This site asks a binder to cover a largely nonpolar, helical surface while accommodating the serines, arginines and aspartate set among its hydrophobic side chains. The target is a phospholipid transport system transporter-binding protein from Sphaerotilus, or possibly one domain of it, and the binder is an 83-residue minibinder. All structures here are computed, and every gain, loss or preservation of binding is a prediction rather than a measurement.

Target sequence: MPAMQLPARITVREASAAVRTLASELARQPAGAVVDVDASGLQQFDSSALAVLVDLHRQAAAGGRSLHIDGLPRRLGELARVYGVADLVSSGRQPGGGQGAA

Starting binder sequence: LTLSITRTVEGDTVTYSITATNPEKDGRTLTRDITIYRNEDDPTLYVVEVTVDGKSREVDIAEEDIFNFIKDLITFMVLLILL

The predicted pose of the binder on its target:
């Protein structure tokens, strides 16, 4: 069962609120955790959802946590590749030195 | 927020160098270079190469979609630098 779930809609209008909500939920996770994030519910999005995920990754790392993202829509994964942040939104199974330039 | 965009043309290739800087976030900076040229194998498409830290990735984009791609990338960079 995932510890966190992405909402159905993240566009430029929702990005700031989504960051605040997800960051609050992330902060409640156990210290040092690998936090499972279910992205499969995300239905309406633009590249703002990538910005939200990269920021969430930054906050997790700052708090000594890491993210494991499942169910990322294929279109959003392709944008992450082209925009140079694929390593920050990958499944997190091996989050090696391929960190994006965020 | 500072946004710098430079356009360079060499022959049939156009390059945009885009830099966003947030002075309030310790000078946080993002740079993306976008290089655009016609696809030799399918002239109805353009190759759009995005370069980050010397590494390139590419996508084939129809001419009418190029401006929206660039605008979306800039919007992404601006949002990411502000968050």
């Amino acid at each position: 069962m995932p510890a966190m779930q992405l909402p159905a809609r993240i566009t430029v209008r929702e990005a700031s609120a989504a960051v605040r909500t997800l960051a609050s939920e992330l902060a409640r996770q156990p210290a040092g955790a690998v936090v499972d994030v279910d992205a499969s519910g995300l239905q309406q999005f633009d590249s703002s959802a990538l910005a939200v995920l990269v920021d969430l990754h930054r906050q997790a790392a700052a708090g000594g946590r890491s993210l494991h993202i499942d169910g990322l829509p294929r279109r959003l994964g392709e944008l992450a590749r082209v925009y140079g942040v694929a390593d920050l939104v990958s499944s997190g199974r091996q989050p090696g030195g391929g960190q994006g330039a965020a | 927020l500072t946004l710098s965009i430079t356009r360079t043309v060499e022959g049939d290739t156009v390059t945009y160098s885009i830099t966003a800087t947030n002075p309030e976030k310790d000078g946080r900076t993002l740079t993306r270079d976008i290089t655009i040229y016609r696809n030799e194998d399918d002239p109805t498409l353009y190759v759009v190469e995005v370069t980050v830290d010397g590494k390139s990735r590419e996508v084939d984009i129809a001419e009418e979609d190029i401006f929206n791609f660039i605008k979306d990338l800039i919007t992404f960079m601006v949002l990411l630098i502000l968050l």

In the starting model, the binder's helix lays Phe69, Leu73, Phe76, Leu79 and Leu80 against the target, followed by the terminal Leu83. Side chains from the binder's strands lie mainly along target Arg81, Val82 and Tyr83. Each variant is made from, and compared with, the best design so far, called the template.

## Variant 1: L73A

L73A, in the binder's helix, decreases predicted affinity. Leu73 packs against target Tyr83 and hydrogen-bonds to it through the backbone. Ala73 keeps both interactions, although binder Leu80 loses contact with target Ala51. A methyl group presumably covers less of the tyrosine ring than a leucine does, and may support the helix less well. The starting design remains the template.

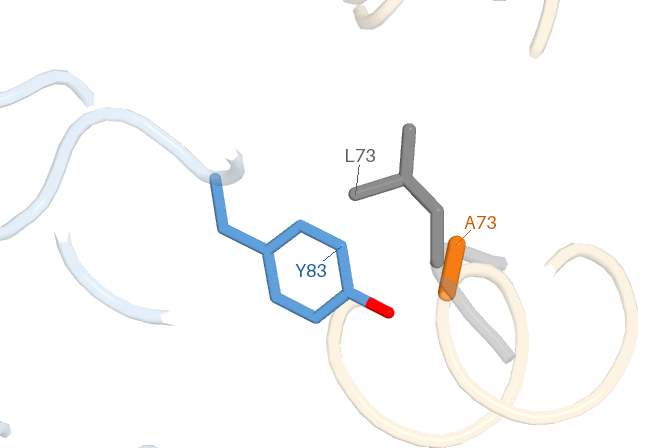
L73A beside target Tyr83, with the old side chain in gray, the new one in orange and target residues in blue. Here and below, any dashes link polar atoms that lie close in one sampled model; some don't hold up in repeat predictions, and the text doesn't count them.

## Variant 2: L83F

With L83F at the binder's C terminus, predicted affinity increases greatly. Leu83 rests on target Val19, Ala51 and Asp55. Phe83 retains these partners and also reaches target Ala15 and Val52. Elsewhere, binder Leu80 trades target Ala51 for Asp55, and binder Asp72 exchanges its side-chain hydrogen bonds to target Ser47 and Tyr83 for a backbone bond to Ser47.

The likely source of the gain is that the broad, nonpolar ring fills a patch of alanines and valines that leucine only partly covers. L83F is carried forward in the new template.

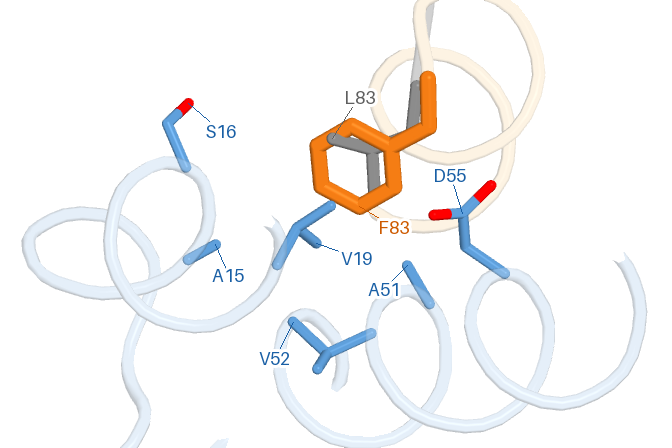
L83F among target Ala15, Ser16, Val19, Ala51, Val52 and Asp55.

## Variant 3: F83H

Substituting the same terminal residue with F83H causes a large decrease in predicted affinity. His83 touches only target Asp55, giving up the phenylalanine's packing on Ala15, Val19, Ala51 and Val52. Binder Arg32, Asp72 and Leu80 also lose contacts, with target Ala101, Ser47 and Asp55 respectively. A ring alone is evidently insufficient: imidazole is smaller and more polar than phenyl, and its nitrogens are probably costly to bury among aliphatic side chains. The template keeps Phe83.

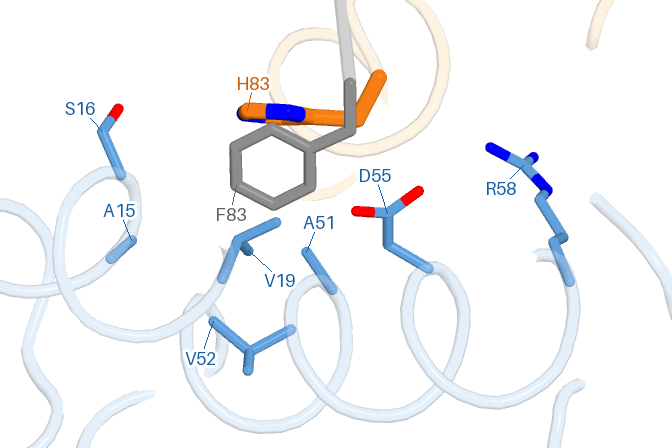
F83H with target Ala15, Val19, Ala51, Val52, Asp55 and Arg58.

## Variant 4: R32H

Predicted affinity decreases sharply with R32H, on the binder's third strand. In the template, Arg32 hydrogen-bonds to the backbone of target Tyr83 and Ala101. His32 keeps only the bond to Tyr83, and binder Leu30 and Leu80 both lose their packing on target Ala102. Arginine's length and multiple hydrogen-bond donors suit it to reaching backbone carbonyls, and the shorter, mostly neutral histidine is plausibly a poor substitute. Arg32 is retained.

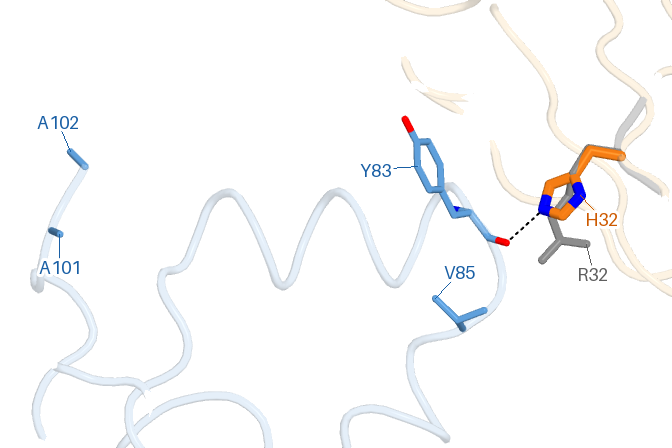
R32H near target Tyr83, Val85, Ala101 and Ala102.

## Variant 5: L79E

L79E, near the end of the binder's helix, leaves predicted affinity essentially unchanged. In the template, Leu79 packs only on target Ser48. Glu79 preserves that contact and adds a hydrogen bond to the serine. The position appears exposed enough to tolerate a charge, while the new bond may merely replace those that the carboxylate would make with water. The substitution is not adopted.

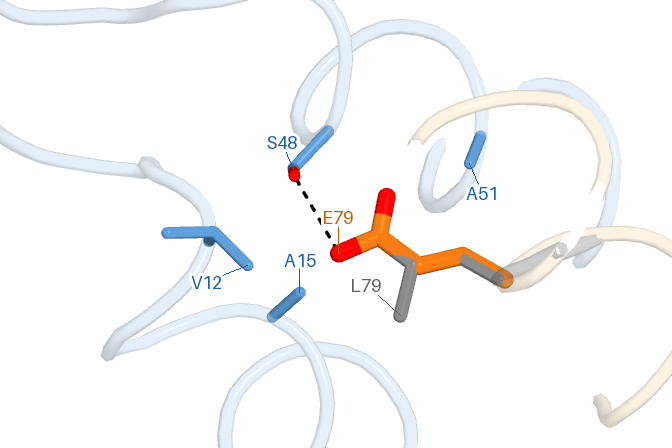
L79E with target Val12, Ala15, Ser48 and Ala51.

## Variant 6: E58Q

E58Q, on the binder's fifth strand, has no appreciable effect on predicted affinity. Glu58 hydrogen-bonds to target Arg81 through its own backbone, and Gln58 does the same. Because the interaction is not a salt bridge, removing the side chain's charge would be expected to cost little. The template stays as it is.

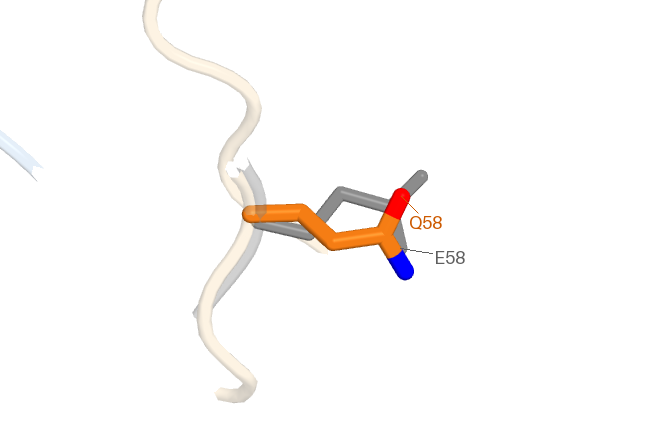
E58Q, with no target residue close enough to be drawn.

## Variant 7: V52R

Predicted affinity increases when V52R is introduced on the binder's fourth strand. Binder Val52 packs on Ala101 near the target's C terminus, whereas Arg52 hydrogen-bonds to the backbone of Gly84 in a target loop. Meanwhile, binder Arg32 and Arg57 lose their bonds to the backbone of target Ala101 and Arg81 respectively.

Glycine leaves its main chain accessible, and a long hydrogen-bond donor can exploit this as valine cannot. That bond may be worth more than contacts with the target's glycine-rich tail, which is probably mobile. V52R joins L83F in the template.

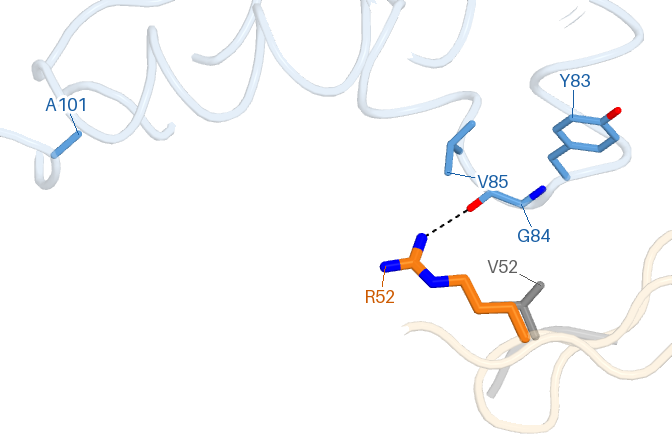
V52R beside target Tyr83, Gly84, Val85 and Ala101.

## Variant 8: R32N

On the updated template, R32N decreases predicted affinity. Arg32 bonds to the backbone of target Tyr83, but Asn32 makes no persistent contact with the target. Binder Arg52 picks up a bond to the Tyr83 backbone and binder Leu79 gains packing on target Ala51, while binder Leu80 loses target Asp55. These adjustments do not make up the difference. As with histidine, the result suggests that this position needs arginine's reach and perhaps its charge, and Arg32 again stays.

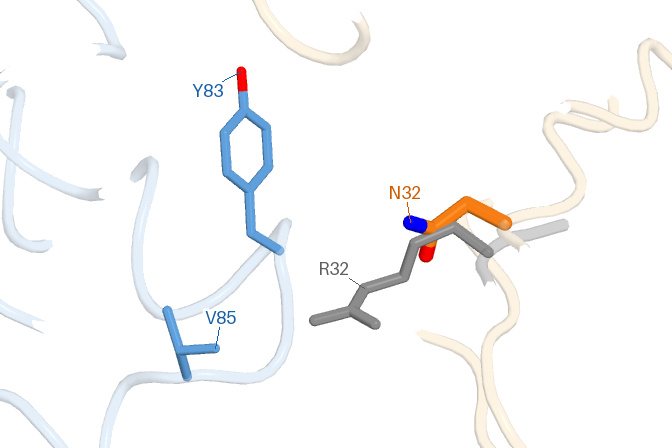
R32N with target Tyr83 and Val85.

## Variant 9: L73F

L73F, in the binder's helix, brings a decrease in predicted affinity. Like leucine, Phe73 packs on target Tyr83 and bonds to it through the backbone. The losses occur around it: binder Arg32 and Asp72 both give up hydrogen bonds to target Tyr83, and binder Phe76 no longer packs on target Val54. The bulkier ring probably disturbs the fit around the tyrosine. Together with the alanine result, this points to a space best filled by a medium-sized side chain, and the template keeps Leu73.

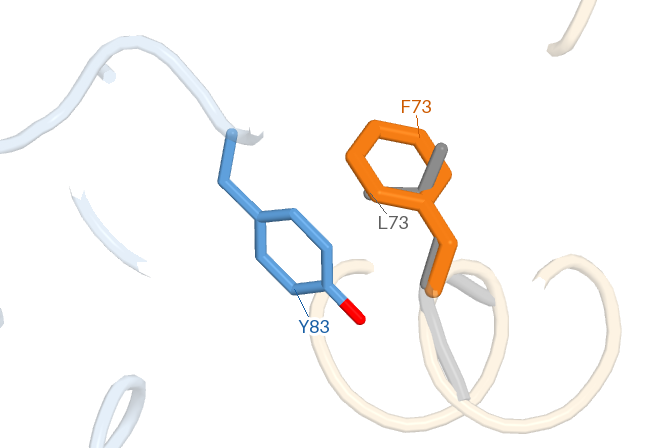
L73F against target Tyr83.

## Variant 10: R57N

Predicted affinity holds steady with R57N, on the binder's fifth strand. Arg57 lies against target Arg81, Val82 and Gly84. Asn57 still packs on Arg81 and Val82, and it gains a hydrogen bond to the Arg81 backbone while losing Gly84. These changes seem to offset each other, so this arginine's length and charge appear dispensable. R57N is not carried forward.

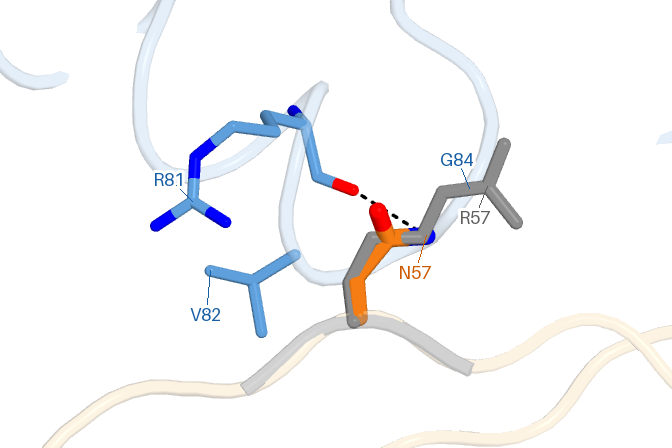
R57N alongside target Arg81, Val82 and Gly84.

## Variant 11: L79V

L79V, in the binder's helix, gives about the same predicted affinity as the template. Val79 keeps leucine's contact with target Ser48 and adds one with Ala51. Binder Phe76 gains a backbone hydrogen bond to target Ser47, while binder Leu80 loses its packing on target Arg58. Since leucine, glutamate and valine perform alike, position 79 is probably peripheral to the interface. Leu79 remains.

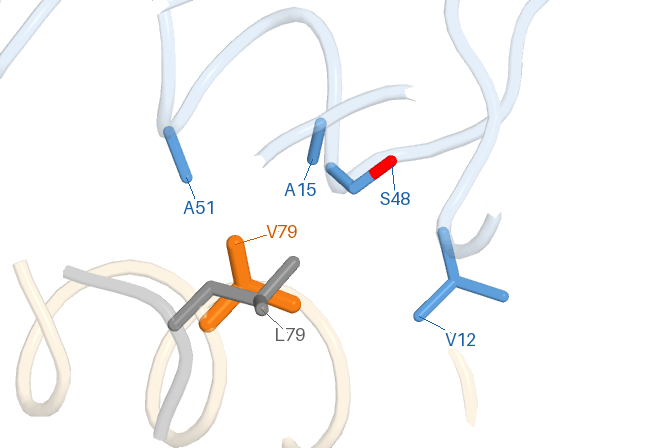
L79V near target Val12, Ala15, Ser48 and Ala51.

## Variant 12: E58S

Shortening a side chain on the binder's fifth strand with E58S preserves predicted affinity. Ser58 makes the same backbone hydrogen bond to target Arg81 as glutamate does. Binder Phe69 loses its packing on target Tyr83, without evident cost. The result agrees with E58Q in suggesting that the main chain does the work here. The template is unaltered.

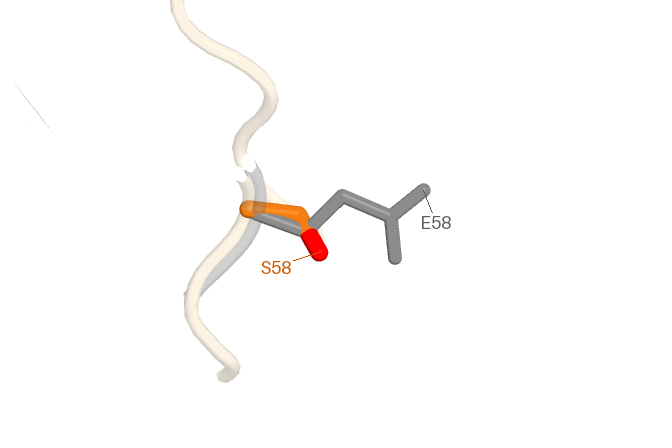
E58S, where no target residue lies near enough to be shown.

## Variant 13: D72E

With D72E in the binder's helix, predicted affinity neither increases nor decreases appreciably. Asp72 bonds through its backbone to target Ser47 and Tyr83. Glu72 loses the Tyr83 bond but keeps the one to Ser47, packs on that serine and adds hydrogen bonds to its hydroxyl and backbone. The longer side chain also brings its carboxylate close to target Asp46, and repulsion between the two may cancel the benefit of the new bonds. Asp72 is kept.

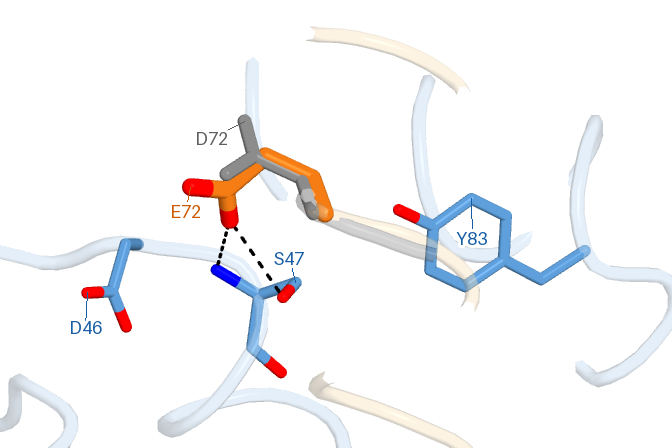
D72E with target Asp46, Ser47 and Tyr83.

## Variant 14: I5V

I5V, on the binder's first strand, makes no meaningful difference to predicted affinity. Neither isoleucine nor valine is in lasting contact with the target. Both are beta-branched residues suited to a strand, so the loss of a methyl group probably leaves the fold intact. The template retains Ile5.

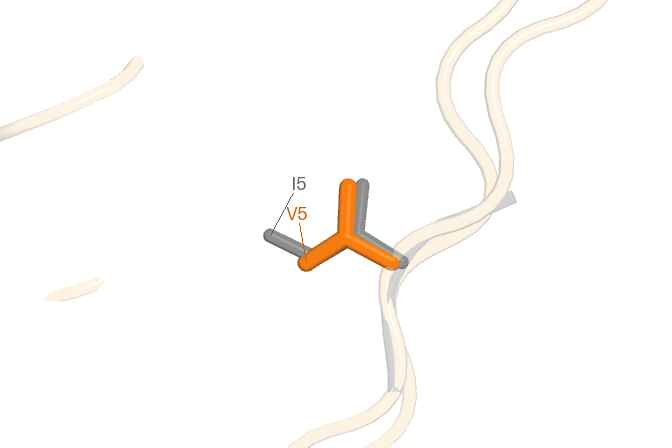
I5V, with no target residue near enough to appear.

## Variant 15: F83K

F83K, at the binder's C terminus, decreases predicted affinity. Lys83 packs on target Val19 and Asp55 but misses Ala15, Ala51 and Val52, which phenylalanine covers. Binder Leu79 gains contact with target Ala51, and binder Leu80 loses target Asp55. Although that aspartate is adjacent, the lysine forms no salt bridge with it in the model. Its narrow chain and charged tip seem poorly matched to the nonpolar patch, and Phe83 stays.

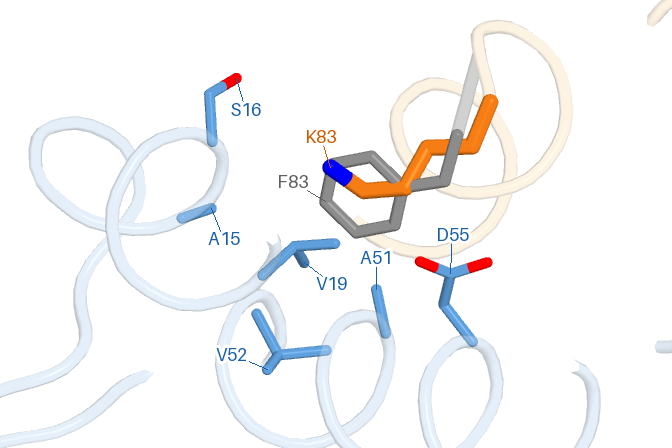
F83K among target Ala15, Ser16, Val19, Ala51, Val52 and Asp55.

## Variant 16: F83Q

Predicted affinity also decreases with F83Q. Of the phenylalanine's partners, Gln83 retains only target Asp55, and binder Phe76 loses its packing on target Val54. Histidine, lysine and glutamine all withdraw from much of the alanine and valine surface, which supports the inference that this position needs hydrophobic bulk. The template again keeps Phe83.

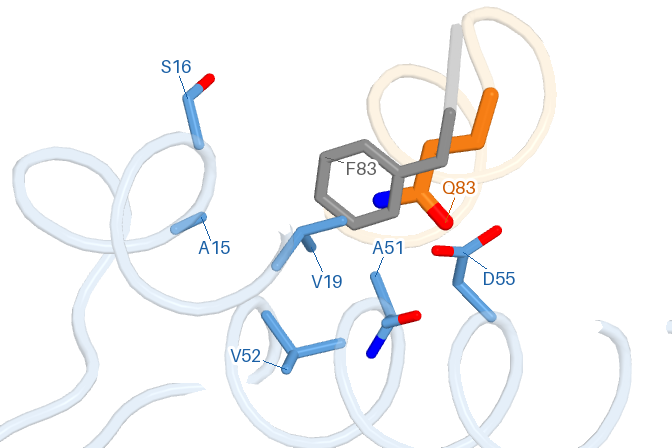
F83Q with target Ala15, Ser16, Val19, Ala51, Val52 and Asp55.

## Variant 17: R28Y

R28Y, on the binder's third strand, leaves predicted affinity at about the template's level. Arg28 sits close to the like charge of target Arg58, and Tyr28 replaces that pairing with a hydrogen bond to the same arginine. The exchange looks favorable, so the contacts do not explain the lack of a gain, though water may screen the original repulsion. The substitution is not adopted.

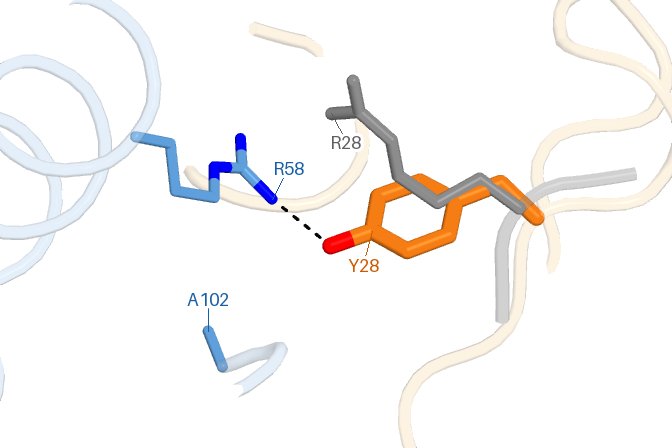
R28Y near target Arg58 and Ala102.

## The resulting design

The best design overall is variant 7, which carries V52R+L83F. Its predicted affinity shows a large increase over the starting design, and its interface is modelled with confidence.

Final binder sequence: LTLSITRTVEGDTVTYSITATNPEKDGRTLTRDITIYRNEDDPTLYVVEVTRDGKSREVDIAEEDIFNFIKDLITFMVLLILF

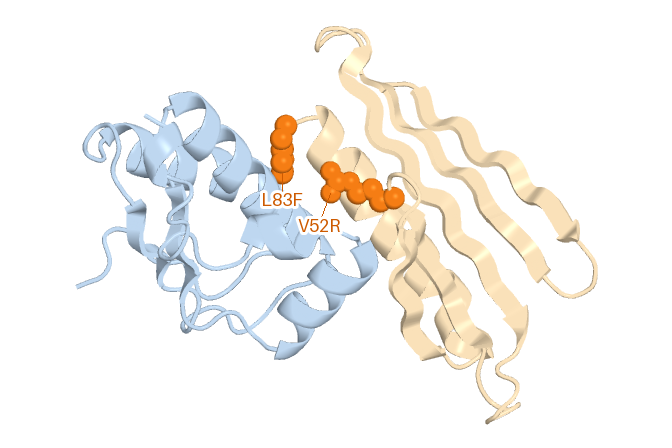
The whole final complex, with the target in pale blue, the binder in pale orange and the side chains that differ from the start as orange spheres.

## What the target wants from a binder

The predictions favor a large, nonpolar aromatic side chain at binder position 83, covering target Ala15, Val19, Ala51 and Val52. Around target Tyr83, they favor a medium-sized aliphatic residue at binder position 73, along with arginines at binder positions 32 and 52 that reach the backbone of target Tyr83 and Gly84. In the model, binder Phe76 bridges these regions, supported by Leu80 on target Val54, Asp55 and Arg58, and by Val50, Val59 and Phe69 on target Val82. These supporting residues are not varied, so their importance is inferred from contacts alone.

Binder positions 5, 28, 57, 58, 72 and 79 tolerate the substitutions tried, and added hydrogen bonds among them bring no predicted gain. The predictions argue against polar or charged residues at binder position 83, against a much smaller or bulkier side chain at position 73, and against replacing Arg32 with a shorter polar residue.